# Side-chain swaps in a minibinder against a bacterial nucleotidyltransferase domain-containing protein

The target was a nucleotidyltransferase domain-containing protein from bacteria.

Target sequence: MIGNEKIKIIKKILVGAFSPYLIYIFGSAVKNRDRGESDIDIAILTDRRVDEYELFILSQKLADILKKEVDLIDLNKASTVFKIQIIKTGKLIYNSNNLKKMYFQMRTMKDYAILNEERQEVIDKIKSRGARI

Starting minibinder: KKLSEEERKKRSKKLIKFLLKLFLRNQSDDDGPDNAVTRRVWSKIANVLYSAPENNSTAKEVIREMAELEEEMEEEIEEQEREEEEEEEEEEEQ

Computed backbone of the complex, before any changes:
Amino acid sequence: MIGNEKIKIIKKILVGAFSPYLIYIFGSAVKNRDRGESDIDIAILTDRRVDEYELFILSQKLADILKKEVDLIDLNKASTVFKIQIIKTGKLIYNSNNLKKMYFQMRTMKDYAILNEERQEVIDKIKSRGARI
Amino acid sequence: KKLSEEERKKRSKKLIKFLLKLFLRNQSDDDGPDNAVTRRVWSKIANVLYSAPENNSTAKEVIREMAELEEEMEEEIEEQEREEEEEEEEEEEQ
Repeated sequence: MIGNEKIKIIKKILVGAFSPYLIYIFGSAVKNRDRGESDIDIAILTDRRVDEYELFILSQKLADILKKEVDLIDLNKASTVFKIQIIKTGKLIYNSNNLKKMYFQMRTMKDYAILNEERQEVIDKIKSRGARI
Repeated sequence: KKLSEEERKKRSKKLIKFLLKLFLRNQSDDDGPDNAVTRRVWSKIANVLYSAPENNSTAKEVIREMAELEEEMEEEIEEQEREEEEEEEEEEEQ
């Protein structure tokens, strides 16, 4: 749903500011056809140190240019569950390093598998306690 | 006990199938540089995920294999970064 011109603007500004190697668009702006004022959710992955104030300022700059609310997320600080959602439902609009992309995906899948195993152990304990009535 | 093992294997297959689906979904959008290293790494990840159901691999075994691949990828990334640093130094000297 987001137009190619807006995608070009997003890439140009973010590459210049943070030197990301991955940029994803996600959320309702990617998949929801029932829009007009949908937020633009953007996630970046970079080796550069990212300050939360810089993210906020740049998100406001993008919002002014794109005429939409913009949320800008640093994937290095995101939870495993959030990263899985980005990989599952997001749209990759910029990739300058295939090896780092695969590393990000692989590490996230591994971390999710670990988290999934931990959750199952907790669920099993709950069921075991419930069965003792 | 027998039922518990079957349940664990069923859970592992479900997880591995999910991971494979995620991995495959993200490969058709590759706009970045393609080279022999990235193709080799892709193949190793795919082999872990495709072969696990046939080998009756557990989620823990797949996690261990992925951790080994993660370490290998870290070495490849470090090598890539050294090569980039060497190129930058050569350009500055010229």

All structures and binding outcomes here were computed, and none was checked by experiment.

## I77W

The I77W mutant was predicted to bind far worse than the starting design, which served as the reference. In the binder's third helix, I77 had rested against target L99, K100 and Y103. Tryptophan reached only K100, and binder L22 and T38 lost their packing on target I84 and L99, respectively. The large, rigid ring probably could not settle where the compact isoleucine had sat.

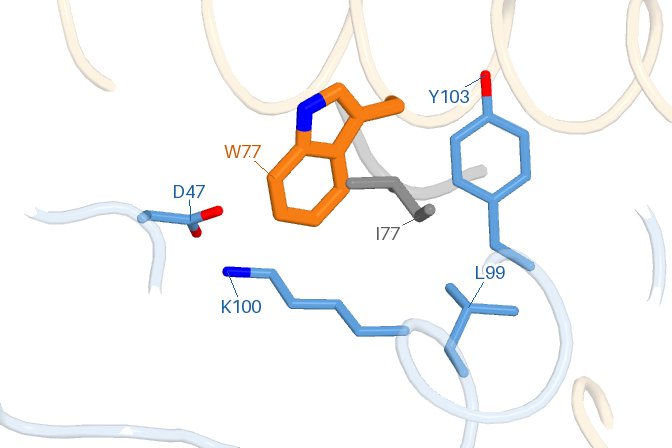
I77W beside target D47, L99, K100 and Y103, with the old side chain in gray, the new one in orange and target residues in blue. Throughout, dashed lines are the polar contacts of just the one model drawn; the text goes by what most predictions agree on, which may be fewer bonds.

## L15I

Swapping L15 for isoleucine in the binder's first helix was predicted to be harmless, with no gain over the reference. Leucine had lain against target Y112, A113 and N116, and isoleucine, which branches closer to the backbone, kept Y112 and N116. Elsewhere, binder L22 left target I84 while binder K60 met target E117. The swap was not kept.

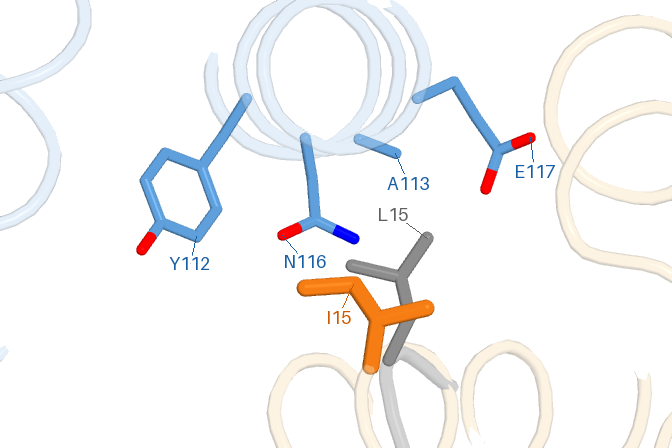
L15I with target Y112, A113, N116 and E117.

## A59M

With A59M, the binder was predicted to bind better, and this mutant became the reference. Alanine in the third helix had touched only target E117, whereas methionine spanned both E117 and A113. Its long, flexible side chain plausibly covered surface that a methyl group could not reach. Binder F18 also gained packing on target K88, although binder N26 lost its contact with target Q105.

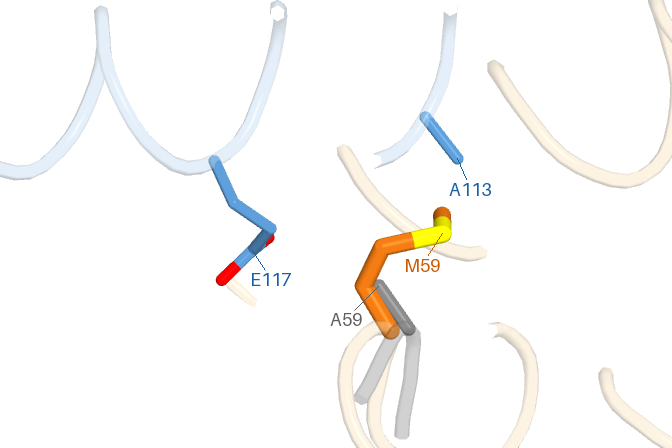
A59M with target A113 and E117.

## I45L

I45L, in the binder's second helix, was predicted to be harmful and was dropped. Both side chains packed on target M106, so the differences lay around them. Binder T38 and V41 came away from target L99, which binder V37 picked up, and binder L49 lost target M109. Moving the branch point may have changed how the helix sat against the target.

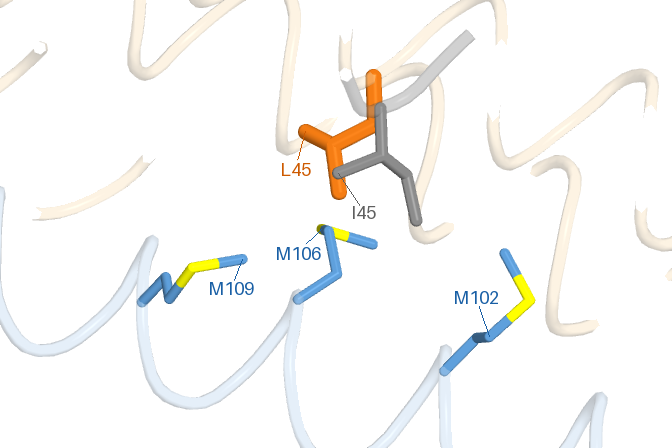
I45L with target M102, M106 and M109.

## K2P

The K2P mutant was predicted to bind about as well as the reference. Lysine, in the binder's N-terminal loop, had no lasting contact with the target, and proline only grazed target D124 and K127. Binder L3 gained target Q120 while binder M73 lost target M102. This end of the chain seemed to matter little, and lysine stayed.

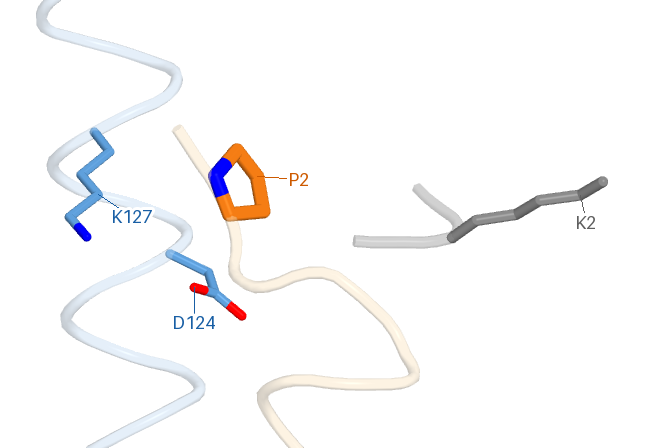
K2P near target D124 and K127, with the old binder superimposed on the new pose.

## R11K

Predicted binding was essentially unchanged by R11K. Arginine in the binder's first helix had formed a hydrogen bond to target Q120. Lysine lost it and lay near the like charge of target K127. That neither change registered suggested that this polar contact contributed little. The reference kept its arginine.

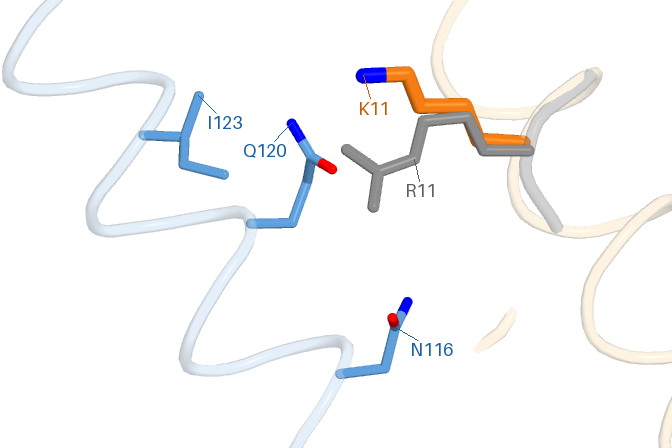
R11K with target N116, Q120 and I123.

## G32I

G32I was predicted to be harmless, but no more than that. Glycine, in the loop between the binder's first two helices, had only brushed target N95 and N98. Isoleucine lay along target N95, S96, N97 and N98 and made a backbone hydrogen bond to N98. Binder D34 also bonded to N98, and binder E76 met target L99. These additions brought no advantage, perhaps because a polar stretch offers little to a hydrophobic side chain, and the swap was left behind.

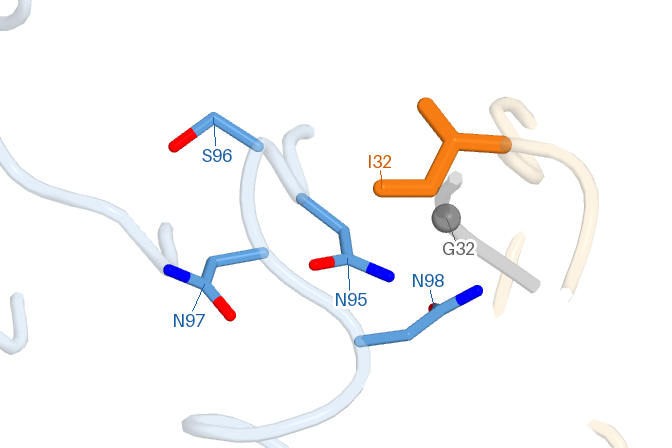
G32I with target N95, S96, N97 and N98.

## K2P/R11K/E83D

Together, K2P/R11K/E83D were predicted to bind much like the reference, which stayed in place. Binder P2 now rested on target D124, and this time K11 preserved the hydrogen bond to target Q120. Position 83, in the third helix, had no consistent partner as either acid. Binder R8 gained a salt bridge to target E117, without evident benefit.

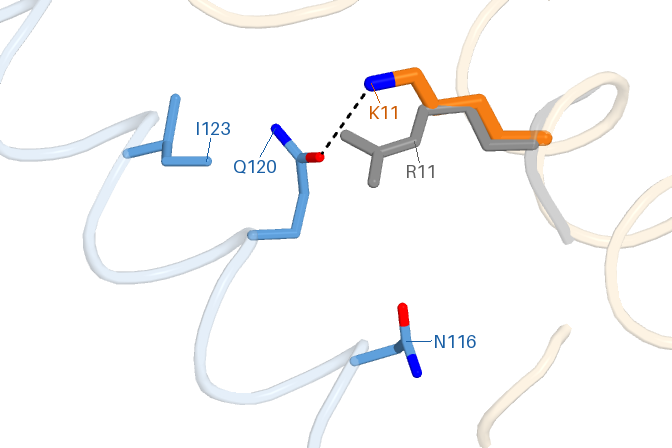
R11K in the triple mutant, with target N116, Q120 and I123.

## L15M/I63L/Q80F

The L15M/I63L/Q80F mutant was predicted to bind worse and was discarded. Binder M15 kept target Y112 and N116 but lost A113. In the third helix, I63 had packed on target A113 and I114, whereas leucine met K110 and I114. Binder Q80 had hydrogen-bonded to target N97, which phenylalanine, lacking a polar group, merely skimmed. Binder L49 also lost target M109. Thinner packing around A113 or the missing hydrogen bond could have been responsible, but the swaps were not separated.

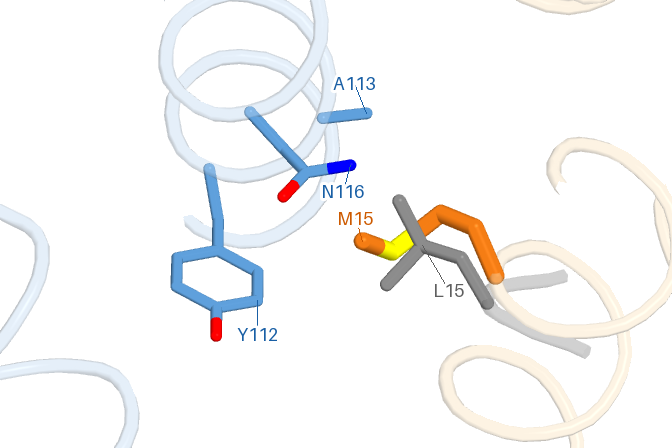
L15M with target Y112, A113 and N116.

## L49W

L49W was predicted to be very harmful. Leucine in the binder's second helix had packed against target M109. Tryptophan hardly reached that methionine, and binder M66 lost it too. The ring was probably too bulky for this spot and disturbed the neighboring packing, so leucine was retained.

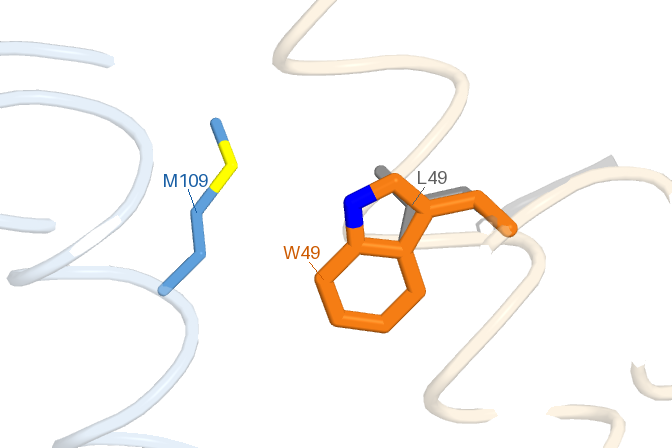
L49W with target M109.

## I77K

The I77K mutant was predicted to bind far worse than the reference and was rejected. No reliable pose emerged, so lysine's contacts could not be read. Isoleucine had offered a nonpolar surface to target L99, K100 and Y103, and a positive charge would be expected to sit poorly there, next to the target's own lysine. Taken with I77W, this suggested a need for a compact hydrophobic residue.

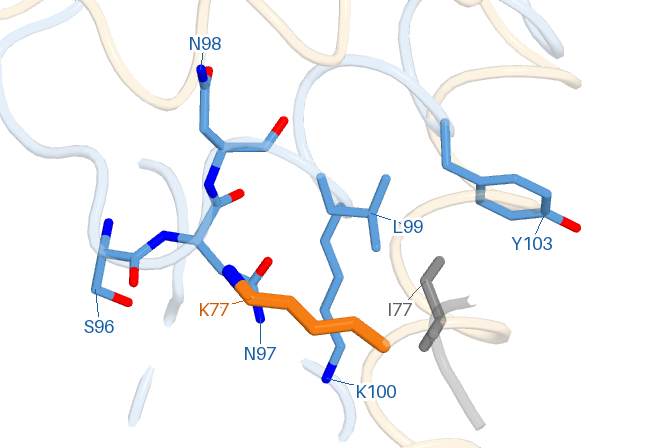
I77K superimposed on the earlier design's pose, with target S96, N97, N98, L99, K100 and Y103.

## R11K/L19F/V62F

R11K/L19F/V62F was predicted to be harmless, leaving the reference as it was. Binder K11 gave up the hydrogen bond to target Q120. In the first helix, L19 had touched target M109, and phenylalanine added Y112. In the third, F62 reached target A113, where valine had lacked a regular partner. Binder F23 and I45 gained target M102 and binder Q80 gained target L99, but binder F23 and M66 both left target M109. Gains and losses may have cancelled.

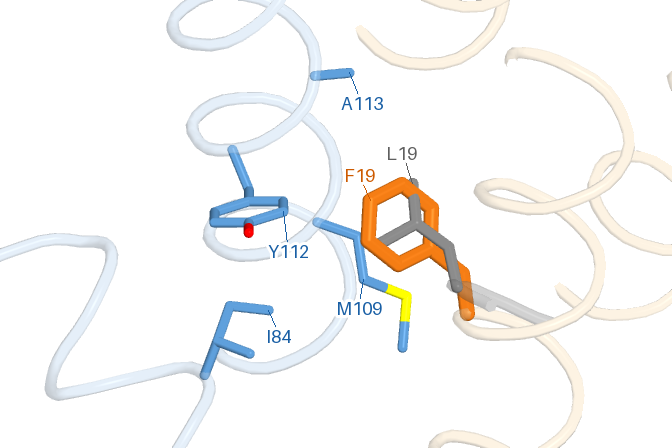
L19F in the triple mutant, with target I84, M109, Y112 and A113.

## L22Y/D31N/M66L

Combining L22Y, D31N and M66L gave a mutant predicted to bind worse, and none was kept. In the binder's first helix, L22 had nestled against target I84, I87 and K88, but tyrosine held only K88. In the loop, D31 had lightly touched target N95 and K101, and asparagine brushed only N95. In the third helix, M66 had spanned target M106, M109 and K110, and the shorter leucine missed M109. Lost hydrophobic packing was a likely cause, though no single swap could be blamed.

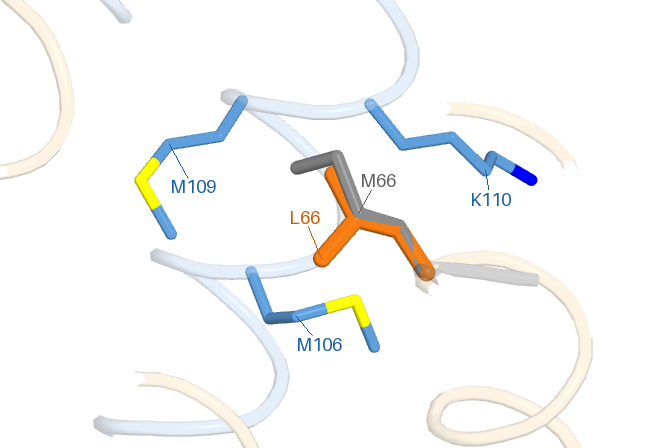
M66L with target M106, M109 and K110.

## L19F

On its own, L19F was predicted to leave binding about the same. The ring extended the leucine's contact with target M109 to Y112 and A113, but binder F23 lost target M109 and binder M73 lost target M106. The larger residue seemed to redistribute the packing without improving it, and the reference stood.

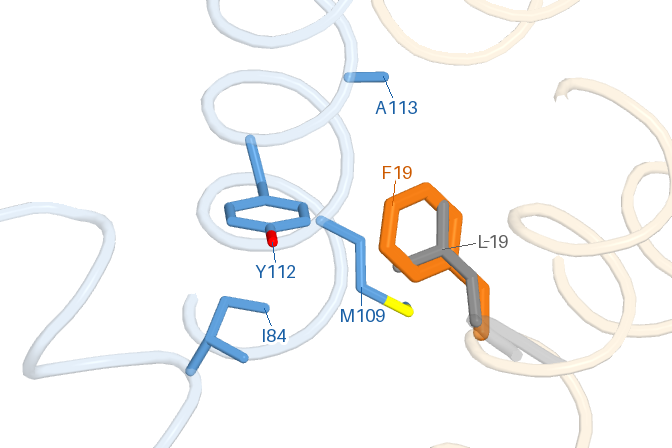
L19F with target I84, M109, Y112 and A113.

## L19F/Q27N/T38A

L19F/Q27N/T38A was predicted to be helpful, and all three swaps entered the reference. Binder F19 again covered target M109, Y112 and A113. In the loop, Q27 had hydrogen-bonded to target Q105. The shorter asparagine kept that bond, added one to K101 and packed on M102. In the second helix, T38 had lain against target N98, L99 and M102, while alanine only just touched the latter two.

Nearby, binder D31 gained a backbone hydrogen bond to target K101, and binder D34 bonded to target N98. Binder F23 moved from target M109 to M102, and binder L49 also left M109. Since L19F alone had been neutral, the gain probably involved Q27N, T38A or the combination, perhaps by seating the loop more closely.

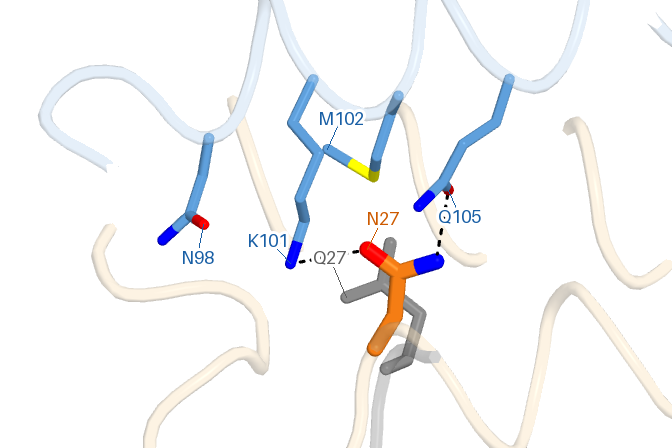
Q27N with target N98, K101, M102 and Q105.

## D34M/W42K/Q80E

Against the new reference, D34M/W42K/Q80E was predicted to be harmless and was not adopted. In the binder's loop, M34 replaced aspartate's hydrogen bond to target N98 with packing. In the second helix, K42 touched target M102 as tryptophan had, presumably through its hydrocarbon stem, and E80 preserved glutamine's hydrogen bond to target N97. Binder D31 and G32 lost their backbone bonds to target K101 and N98, respectively, at no apparent net cost.

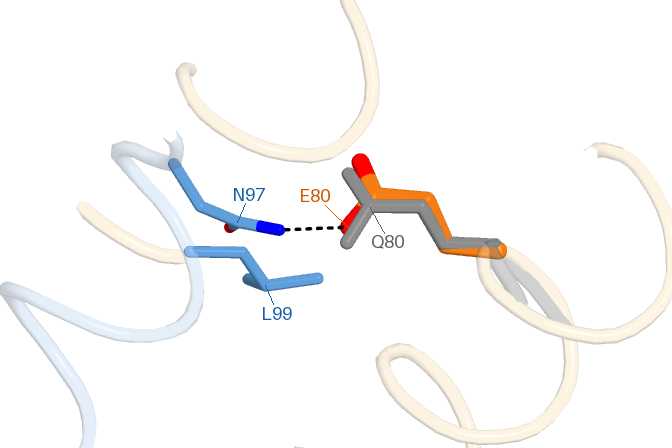
Q80E with target N97 and L99.

## K1G/D34M/Q94N

The K1G/D34M/Q94N mutant was predicted to bind neither better nor worse, and was set aside. The binder's terminal residues made no persistent target contact before or after. Binder M34 gave up the bond to target N98 and this time leaned on M102. The same loop backbone bonds disappeared, and binder V37 left target L99, again suggesting that those loop bonds were not essential.

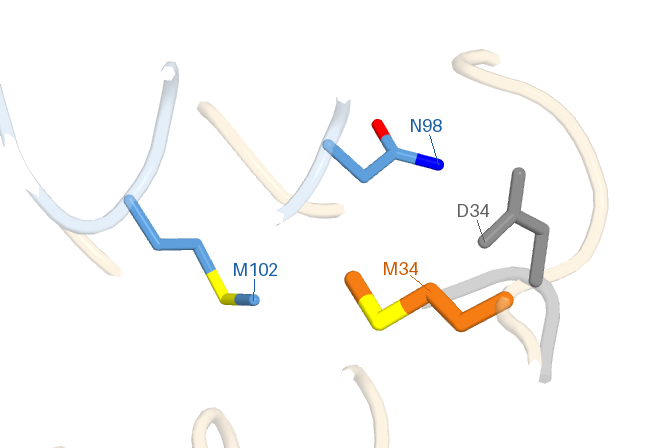
D34M with target N98 and M102.

## The resulting design and what the target wants

The best design carried L19F/Q27N/T38A/A59M. It was predicted to bind better than the starting design, with a confidently modelled interface.

Final minibinder: KKLSEEERKKRSKKLIKFFLKLFLRNNSDDDGPDNAVARRVWSKIANVLYSAPENNSTMKEVIREMAELEEEMEEEIEEQEREEEEEEEEEEEQ

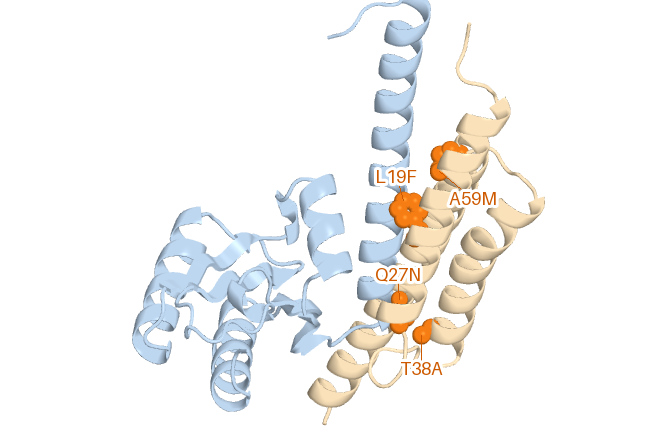
The final complex, with the target in pale blue, the binder in pale orange and the side chains changed from the start as orange spheres.

The predictions favored closely fitted hydrophobic side chains along the target's helical surface from L99 to E117. Binder position 77 wanted a compact nonpolar residue against target L99, K100 and Y103, as isoleucine provided. Isoleucine was also preferred at binder 45, on target M106, and methionine at binder 59, across target A113 and E117, was the only swap predicted to help by itself. Binder L22, on target I87 and K88, and binder I63 and M66, between target M106 and I114, looked worth keeping, though they were changed only in groups.

Around that core, the predictions favored binder N27, bonding to target K101 and Q105, in combination with F19 and a small A38. Binder E70 formed salt bridges with target R107 and K110, binder E70 and E74 hydrogen-bonded to target Y103, and binder R25 and N26 engaged the backbone of target I87, but none of these was varied. Either amide or acid at binder 80 could bond to target N97. The binder's termini and positions 11, 32 and 34 tolerated the swaps tried without rewarding them.

The changes most clearly disfavored by the predictions were tryptophan at binder 49 or 77 and lysine at 77. Extra contacts alone were a poor guide, and the predictions favored filling available space while preserving the fit of the surrounding hydrophobic residues.